Designing a minibinder against an HTH hxlR-type domain-containing protein

The target is an HTH hxlR-type domain-containing protein.

Target sequence: MEIHYKDKVYFSGKDLALSAIGGRWKIAVIWCLLHDSPLRLSEIQKKLPQANQRMLIRQLRELEEDKIVTRYVYPVVPPKVEYELSEIGLQLEPVVTSICDWGDEFSVFVEKEANKAPGE

Starting binder sequence: SILEIIFAAKRLYRRLNFKAFLKFRRAVVKVRKTIPDEEERYEAIQKLKKRFKKKVKKIKKAVEALAKEEIKLLKEAEQ

Predicted complex (target, then binder):
Amino acid sequence: MEIHYKDKVYFSGKDLALSAIGGRWKIAVIWCLLHDSPLRLSEIQKKLPQANQRMLIRQLRELEEDKIVTRYVYPVVPPKVEYELSEIGLQLEPVVTSICDWGDEFSVFVEKEANKAPGE
Amino acid sequence: SILEIIFAAKRLYRRLNFKAFLKFRRAVVKVRKTIPDEEERYEAIQKLKKRFKKKVKKIKKAVEALAKEEIKLLKEAEQ
């Protein structure tokens, strides 16, 4: 089975999904928008202080190109730009929530490993 | 265990927050469809956003209070 999208070919829904939302910053941005959107770039940046602004702009642009994020422009003075999830983007809620839940469980495992003597 | 209570509280908070968010999102969509003046539309959405943020703070406080009480009861039972 071949999936043709944006001049690329994917051989599974898994591969397409990873290309669209793979990586820490895209998942983190989606999580912000799932719980508190529409948001301005500055508001997203405050929620993700470890990401530099240039990186964040790139992630938002890529998510917009994949139609997961919608960019909304209010033509007021000065113009205001906000971001939110599209309808297909909202379907990611159970996916992102499961990642967060598993990360909590994984943090327990990581803490136990850090408390072990070396070589155990 | 205490960690199980904390994780259950996080899951409850996430569920309640998202439910409130969906109601807020529907209200934002309605404002976009029904208010033609651009500045009025923006201000209406900001007002809805402020109400949503207050509701999320109330949900967070309520969930934290329940978790603290559950942890207290657990510690008393283990004595």

Every structure and binding effect described here is predicted by computation, and none has been measured in a laboratory.

1. What does p.Glu38Pro do in the binder's second helix? Predicted binding is improved, and this becomes the working design. Glu38 rests against the target's Pro75, whereas proline reaches both Pro75 and Val76. The binder's Arg41 also gains a hydrogen bond to target Tyr72 and contact with Tyr74. A compact, nonpolar ring probably suits this hydrophobic loop better than a charged side chain does.

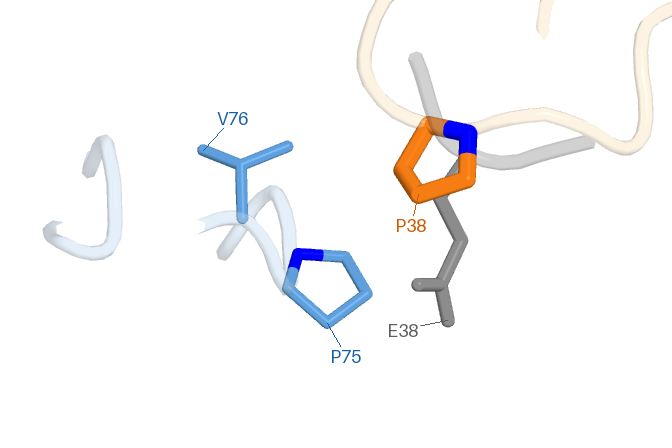
The p.Glu38Pro site, with the old side chain in gray, the new one in orange, and target Pro75 and Val76 in blue. Dashes in these pictures mark polar contacts in a single prediction; the text counts only contacts that most of the models share.

2. How does p.Asn17Gln fare in the first helix? The predicted effect is positive, so the mutation is kept. Asn17 only grazes the target's His35, while glutamine lies against it and hydrogen bonds to both its side chain and its backbone. The extra methylene seems to bring the same amide chemistry within reach of its partners.

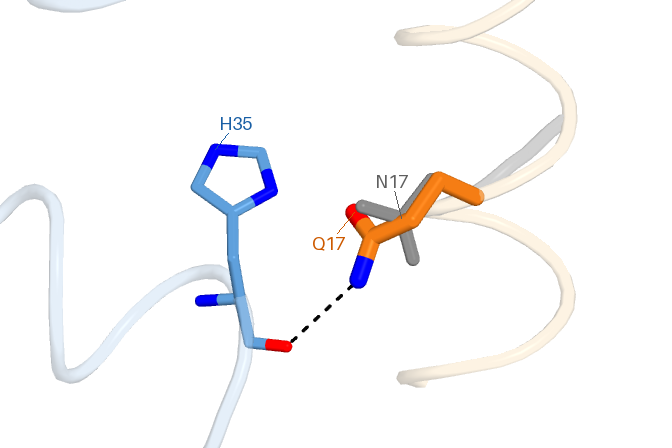
The p.Asn17Gln mutation beside target His35.

3. What happens with p.Arg32Asn, further along that helix? Predicted affinity is much lower, and the working design keeps Arg32. Arginine leans on the target's Tyr72 and forms a salt bridge with Glu84; the short, neutral asparagine loses the bridge and hardly reaches Tyr72. Other contacts go too, including the salt bridge from binder Arg25 to target Glu87 and the hydrogen bond from binder Arg41 to Tyr72. Arginine's length and charge may help seat this whole region.

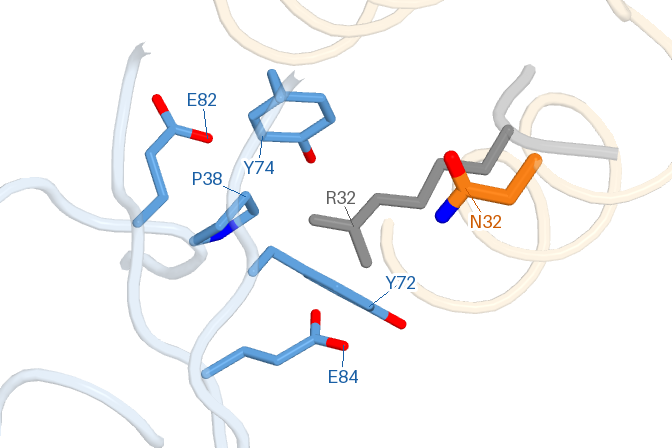
The p.Arg32Asn mutation with target Pro38, Tyr72, Tyr74, Glu82 and Glu84.

4. What comes of pairing p.Phe21Gln in the first helix with p.Lys53His in the second? The modelled interaction gets stronger, and both are carried forward. Phe21 lies against target Leu34, His35 and Ser37. Glutamine trades Leu34 for Asp36 and hydrogen bonds to the backbone of Asp36 and Ser37, as well as the Ser37 side chain. Binder His53 hydrogen bonds to Asp36, which lysine only brushes. This polar loop appears to favor hydrogen-bonding partners, although the step cannot divide the credit between the mutations.

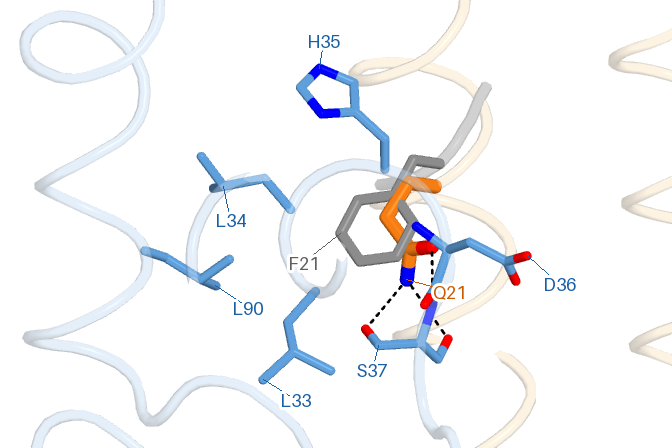
The p.Phe21Gln mutation with target Leu33, Leu34, His35, Asp36, Ser37 and Leu90.

5. How do p.Phe24Tyr and p.Glu39Asp, one in each helix, compare with the working design? Predicted binding is essentially unchanged, and neither is kept. Tyrosine meets the target's Ser37 and Pro38 just as phenylalanine does, with no hydrogen bond to the target from its hydroxyl. Aspartate likewise preserves glutamate's contact with target Val76.

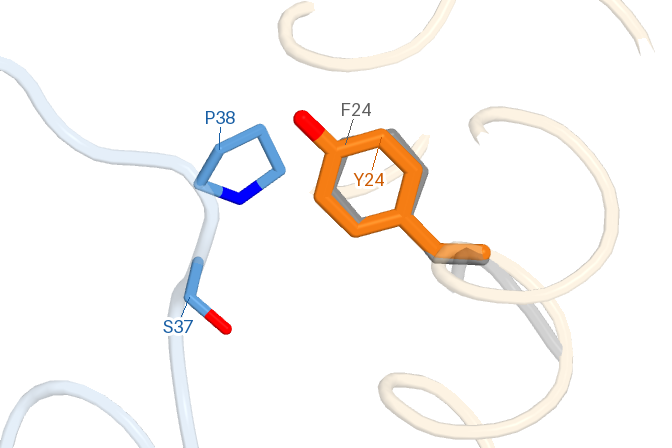
The p.Phe24Tyr mutation beside target Ser37 and Pro38.

6. What does reversing a first-helix charge with p.Arg14Asp do? It is computed to be favorable and joins the working design. Both side chains touch the target's Trp31, but aspartate gives up arginine's salt bridges to target Asp101 and Asp104. Binder Lys10 settles against Asp104. The contacts do not readily explain the gain, since an acid near this acidic patch would ordinarily be repelled.

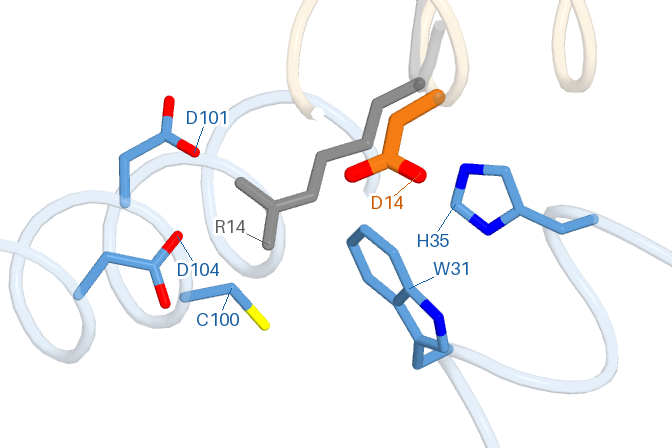
The p.Arg14Asp mutation with target Trp31, His35, Cys100, Asp101 and Asp104.

7. What about p.Val29Lys in the first helix together with p.Ala67Leu in the second? Predicted affinity stays about level, so both are set aside. Neither original residue has a lasting contact with the target, nor does Leu67. Lys29 forms a salt bridge with target Glu87, and binder Phe18 comes to rest on target Leu90, with no evident net benefit.

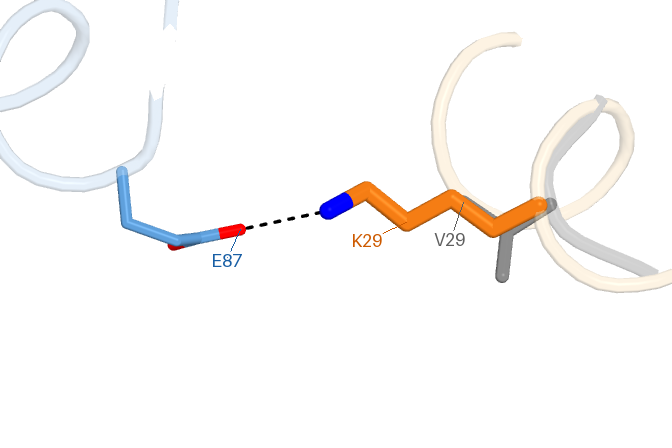
The p.Val29Lys mutation beside target Glu87.

8. How does p.Val29Lys behave alone? The predicted effect is neutral, and Val29 stays. The same salt bridge to target Glu87 appears, along with the contact between binder Phe18 and target Leu90, so p.Ala67Leu is unlikely to be hiding a gain in the previous step. Perhaps lysine adds little because binder Arg25 already pairs with Glu87.

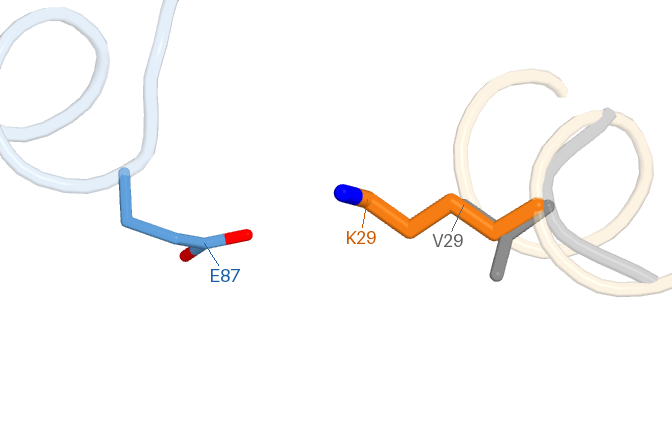
The lone p.Val29Lys mutation with target Glu87.

9. What does p.Ala65Lys do, late in the second helix? The modelled interaction is about as strong as before, and the mutation is not adopted. Neither alanine nor lysine holds a contact with the target, which probably leaves the added charge with little to act on.

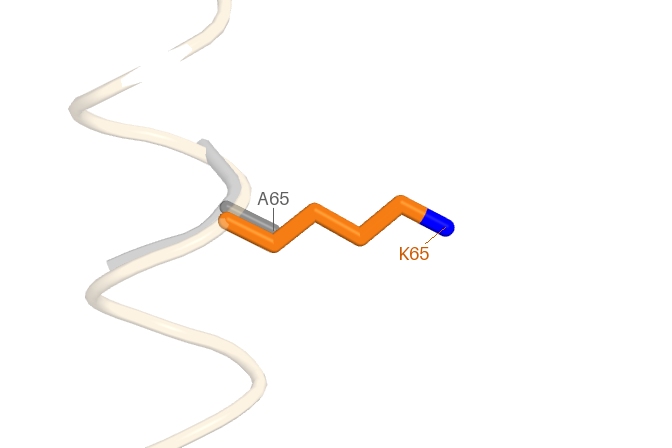
The p.Ala65Lys site, with no target residue near enough to draw.

10. What follows when p.Glu4Gln, early in the first helix, is combined with p.Ala67Leu? Predicted binding is about the same, and the working design takes neither. Gln4 makes a hydrogen bond to target Glu105, where Glu4 has no consistent contact. Binder position 67 again stays out of the interface. An amide is a reasonable neighbor for an acid, but it brings no clear advantage here.

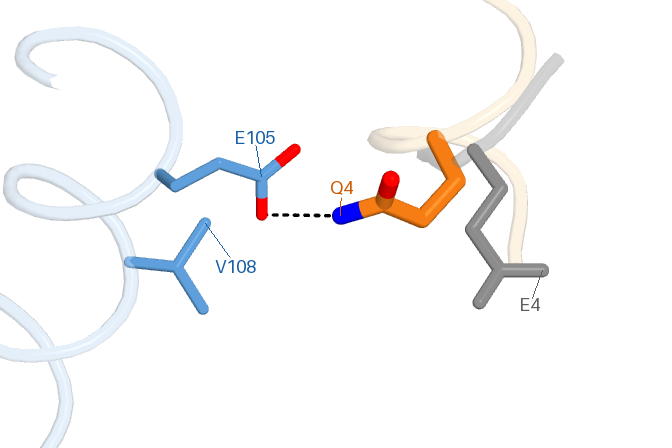
The p.Glu4Gln mutation with target Glu105 and Val108.

11. How does the binder respond to p.Gln21Gly plus the second-helix mutation p.Arg41Tyr? The predicted effect is negative, and both are dropped. Glycine loses all of Gln21's contacts with target His35, Asp36 and Ser37, while Tyr41 retains arginine's hydrogen bond to target Tyr72 and its contact with Tyr74. Some hydrogen bonds appear elsewhere, but binder Arg25 lets go of target Leu85 and Glu87. Glycine, which also tends to destabilize helices, is the likelier cause, though it is not tested alone.

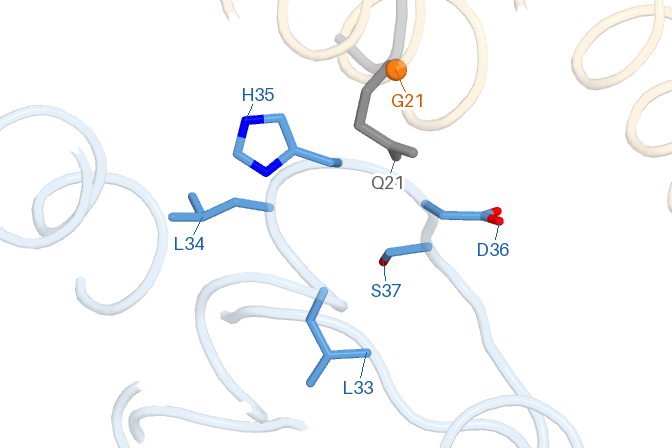
The p.Gln21Gly mutation with target Leu33, Leu34, His35, Asp36 and Ser37.

12. What is the effect of the second-helix neighbors p.Ile45Val and p.Gln46Thr? The pair is computed to be roughly neutral and is not kept. Ile45 sits against target Tyr74, whereas valine only skims Tyr74, Pro38 and Glu82 of the target. Threonine loses Gln46's hydrogen bond to Glu82. Binder Arg32 picks up a salt bridge to that same glutamate, which may offset the losses.

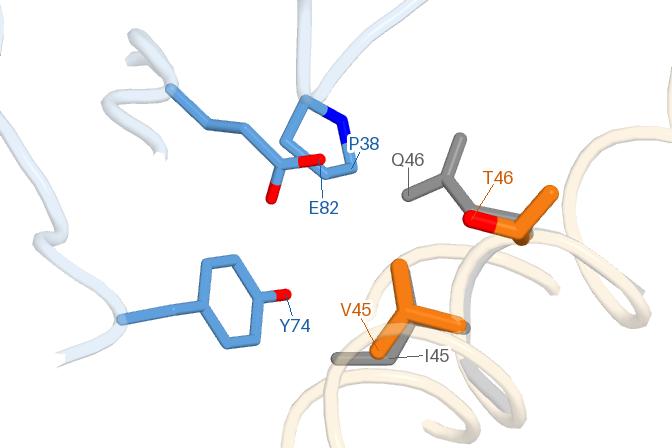
The p.Ile45Val and p.Gln46Thr mutations with target Pro38, Tyr74 and Glu82.

13. What does p.Glu4Gln do by itself? Predicted affinity is effectively unchanged, so Glu4 remains. This time neither side chain keeps a contact with the target, suggesting that the hydrogen bond to target Glu105 in step 10 is not a dependable feature.

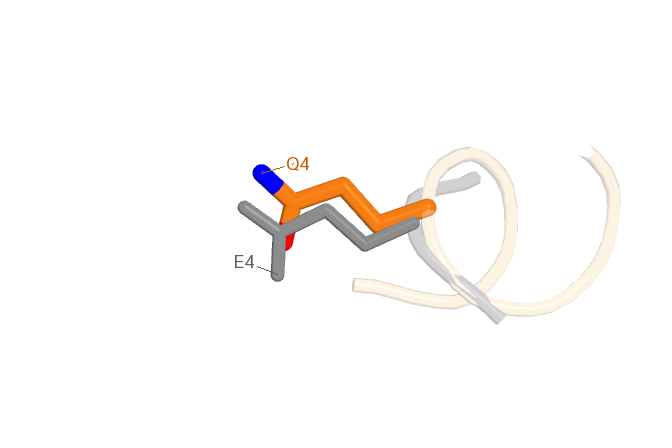
The p.Glu4Gln site, with no target residue close enough to show.

14. And p.Ile5Leu, one position along? Predicted binding holds steady, and the working design retains Ile5. The mutation exchanges hydrophobic side chains of the same size, and neither engages the target in a sustained way.

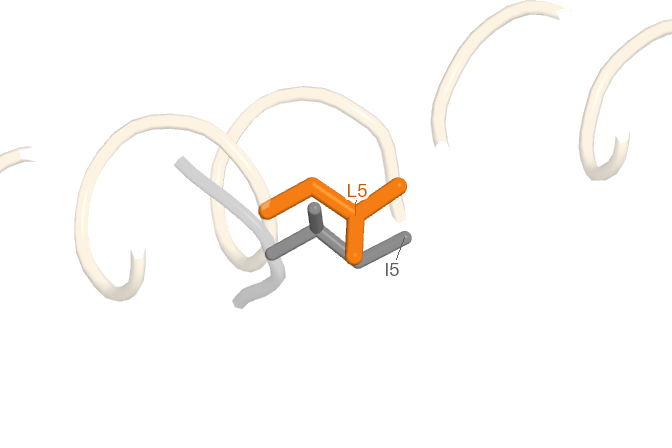
The p.Ile5Leu site, with no target residue within drawing range.

15. What happens when p.Arg32Phe and p.Arg41Val come together? The modelled interaction gets much weaker, and both arginines stay. Phe32 still touches target Tyr72 but cannot form the salt bridge to Glu84. Val41 loses both the hydrogen bond to Tyr72 and the contact with target Tyr74. Binder Arg25 pairs with Glu84 instead, while the distant bridge from binder Arg11 to target Glu105 disappears. The result fits step 3 in pointing to Arg32, but either mutation could contribute.

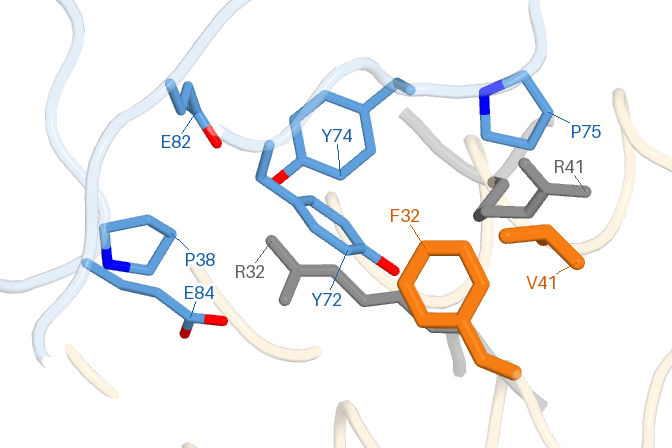
The p.Arg32Phe and p.Arg41Val mutations with target Pro38, Tyr72, Tyr74, Pro75, Glu82 and Glu84.

16. How do p.Phe24Leu and p.Lys30Glu fare together in the first helix? Predicted affinity is higher, and both enter the working design. Phe24 lies against target Ser37 and Pro38, while leucine only brushes Ser37; binder position 30 has no stable target contact before or after. Binder Phe18 gains contact with target Leu90, and binder Lys49 with target Pro38, though binder Lys10 sits less snugly against target Asp104. A smaller residue at 24 may let its neighbors settle closer, but the direct contacts do not explain the gain, and neither mutation is tested alone.

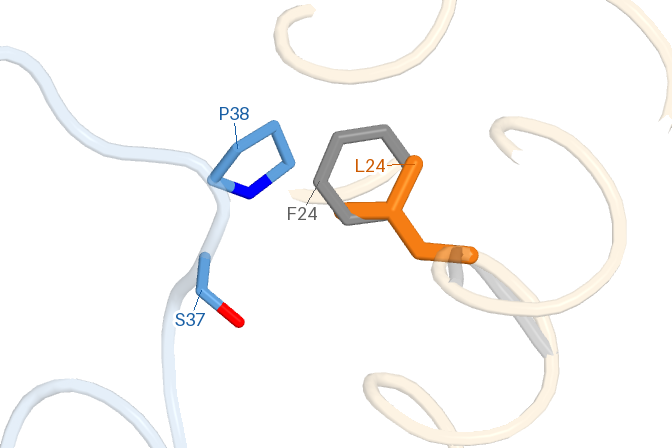
The p.Phe24Leu mutation beside target Ser37 and Pro38.

The best design overall carries p.Arg14Asp, p.Asn17Gln, p.Phe21Gln, p.Phe24Leu, p.Lys30Glu, p.Glu38Pro and p.Lys53His. Its predicted binding is greatly improved over the start, and its interface is modelled with confidence.

Final binder sequence: SILEIIFAAKRLYDRLQFKAQLKLRRAVVEVRKTIPDPEERYEAIQKLKKRFHKKVKKIKKAVEALAKEEIKLLKEAEQ

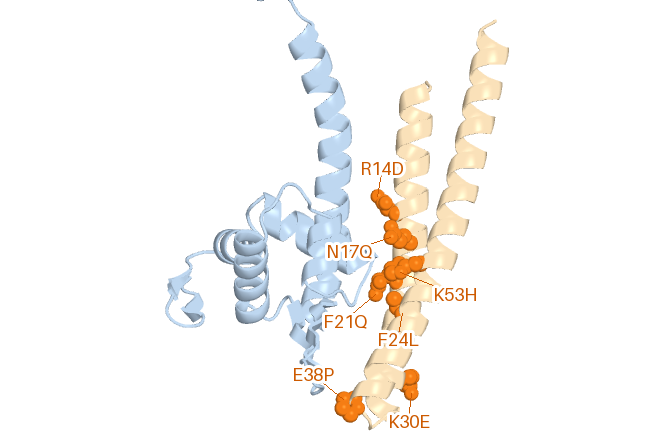
The final complex, with the target in pale blue, the binder in pale orange and side chains that differ from the start as orange spheres.

What does this target want from a binder? Around its His35, Asp36 and Ser37, the predictions favor polar side chains that reach far enough to hydrogen bond. Glutamine at binder position 17 has direct support, while Gln21 and His53 are supported as a pair. At the target's strands, they favor a long, positive Arg32 spanning Tyr72 and Glu84, probably helped by a large hydrogen-bonding residue at binder position 41. Against target Pro75 and Val76, they prefer proline to glutamate at binder position 38.

The rest of the modelled interface relies largely on positions that no step changes. Binder Leu3 and Phe7 cover target Val108, binder Phe18 and Leu22 meet target Leu90, and binder Tyr42 lies against target Tyr74. The binder's basic Lys10, Arg11, Arg25 and Lys49 pair with target acids. Even so, more salt bridges are not always favored: aspartate is preferred to arginine at binder position 14, and Lys29 adds no clear benefit. Leu24 and Glu30 are also favored together, despite little direct contact.

The predictions argue against asparagine at binder position 32, against Phe32 combined with Val41, and against Gly21 combined with Tyr41. They show little to gain from the mutations tried at the peripheral positions 4, 5, 65 and 67.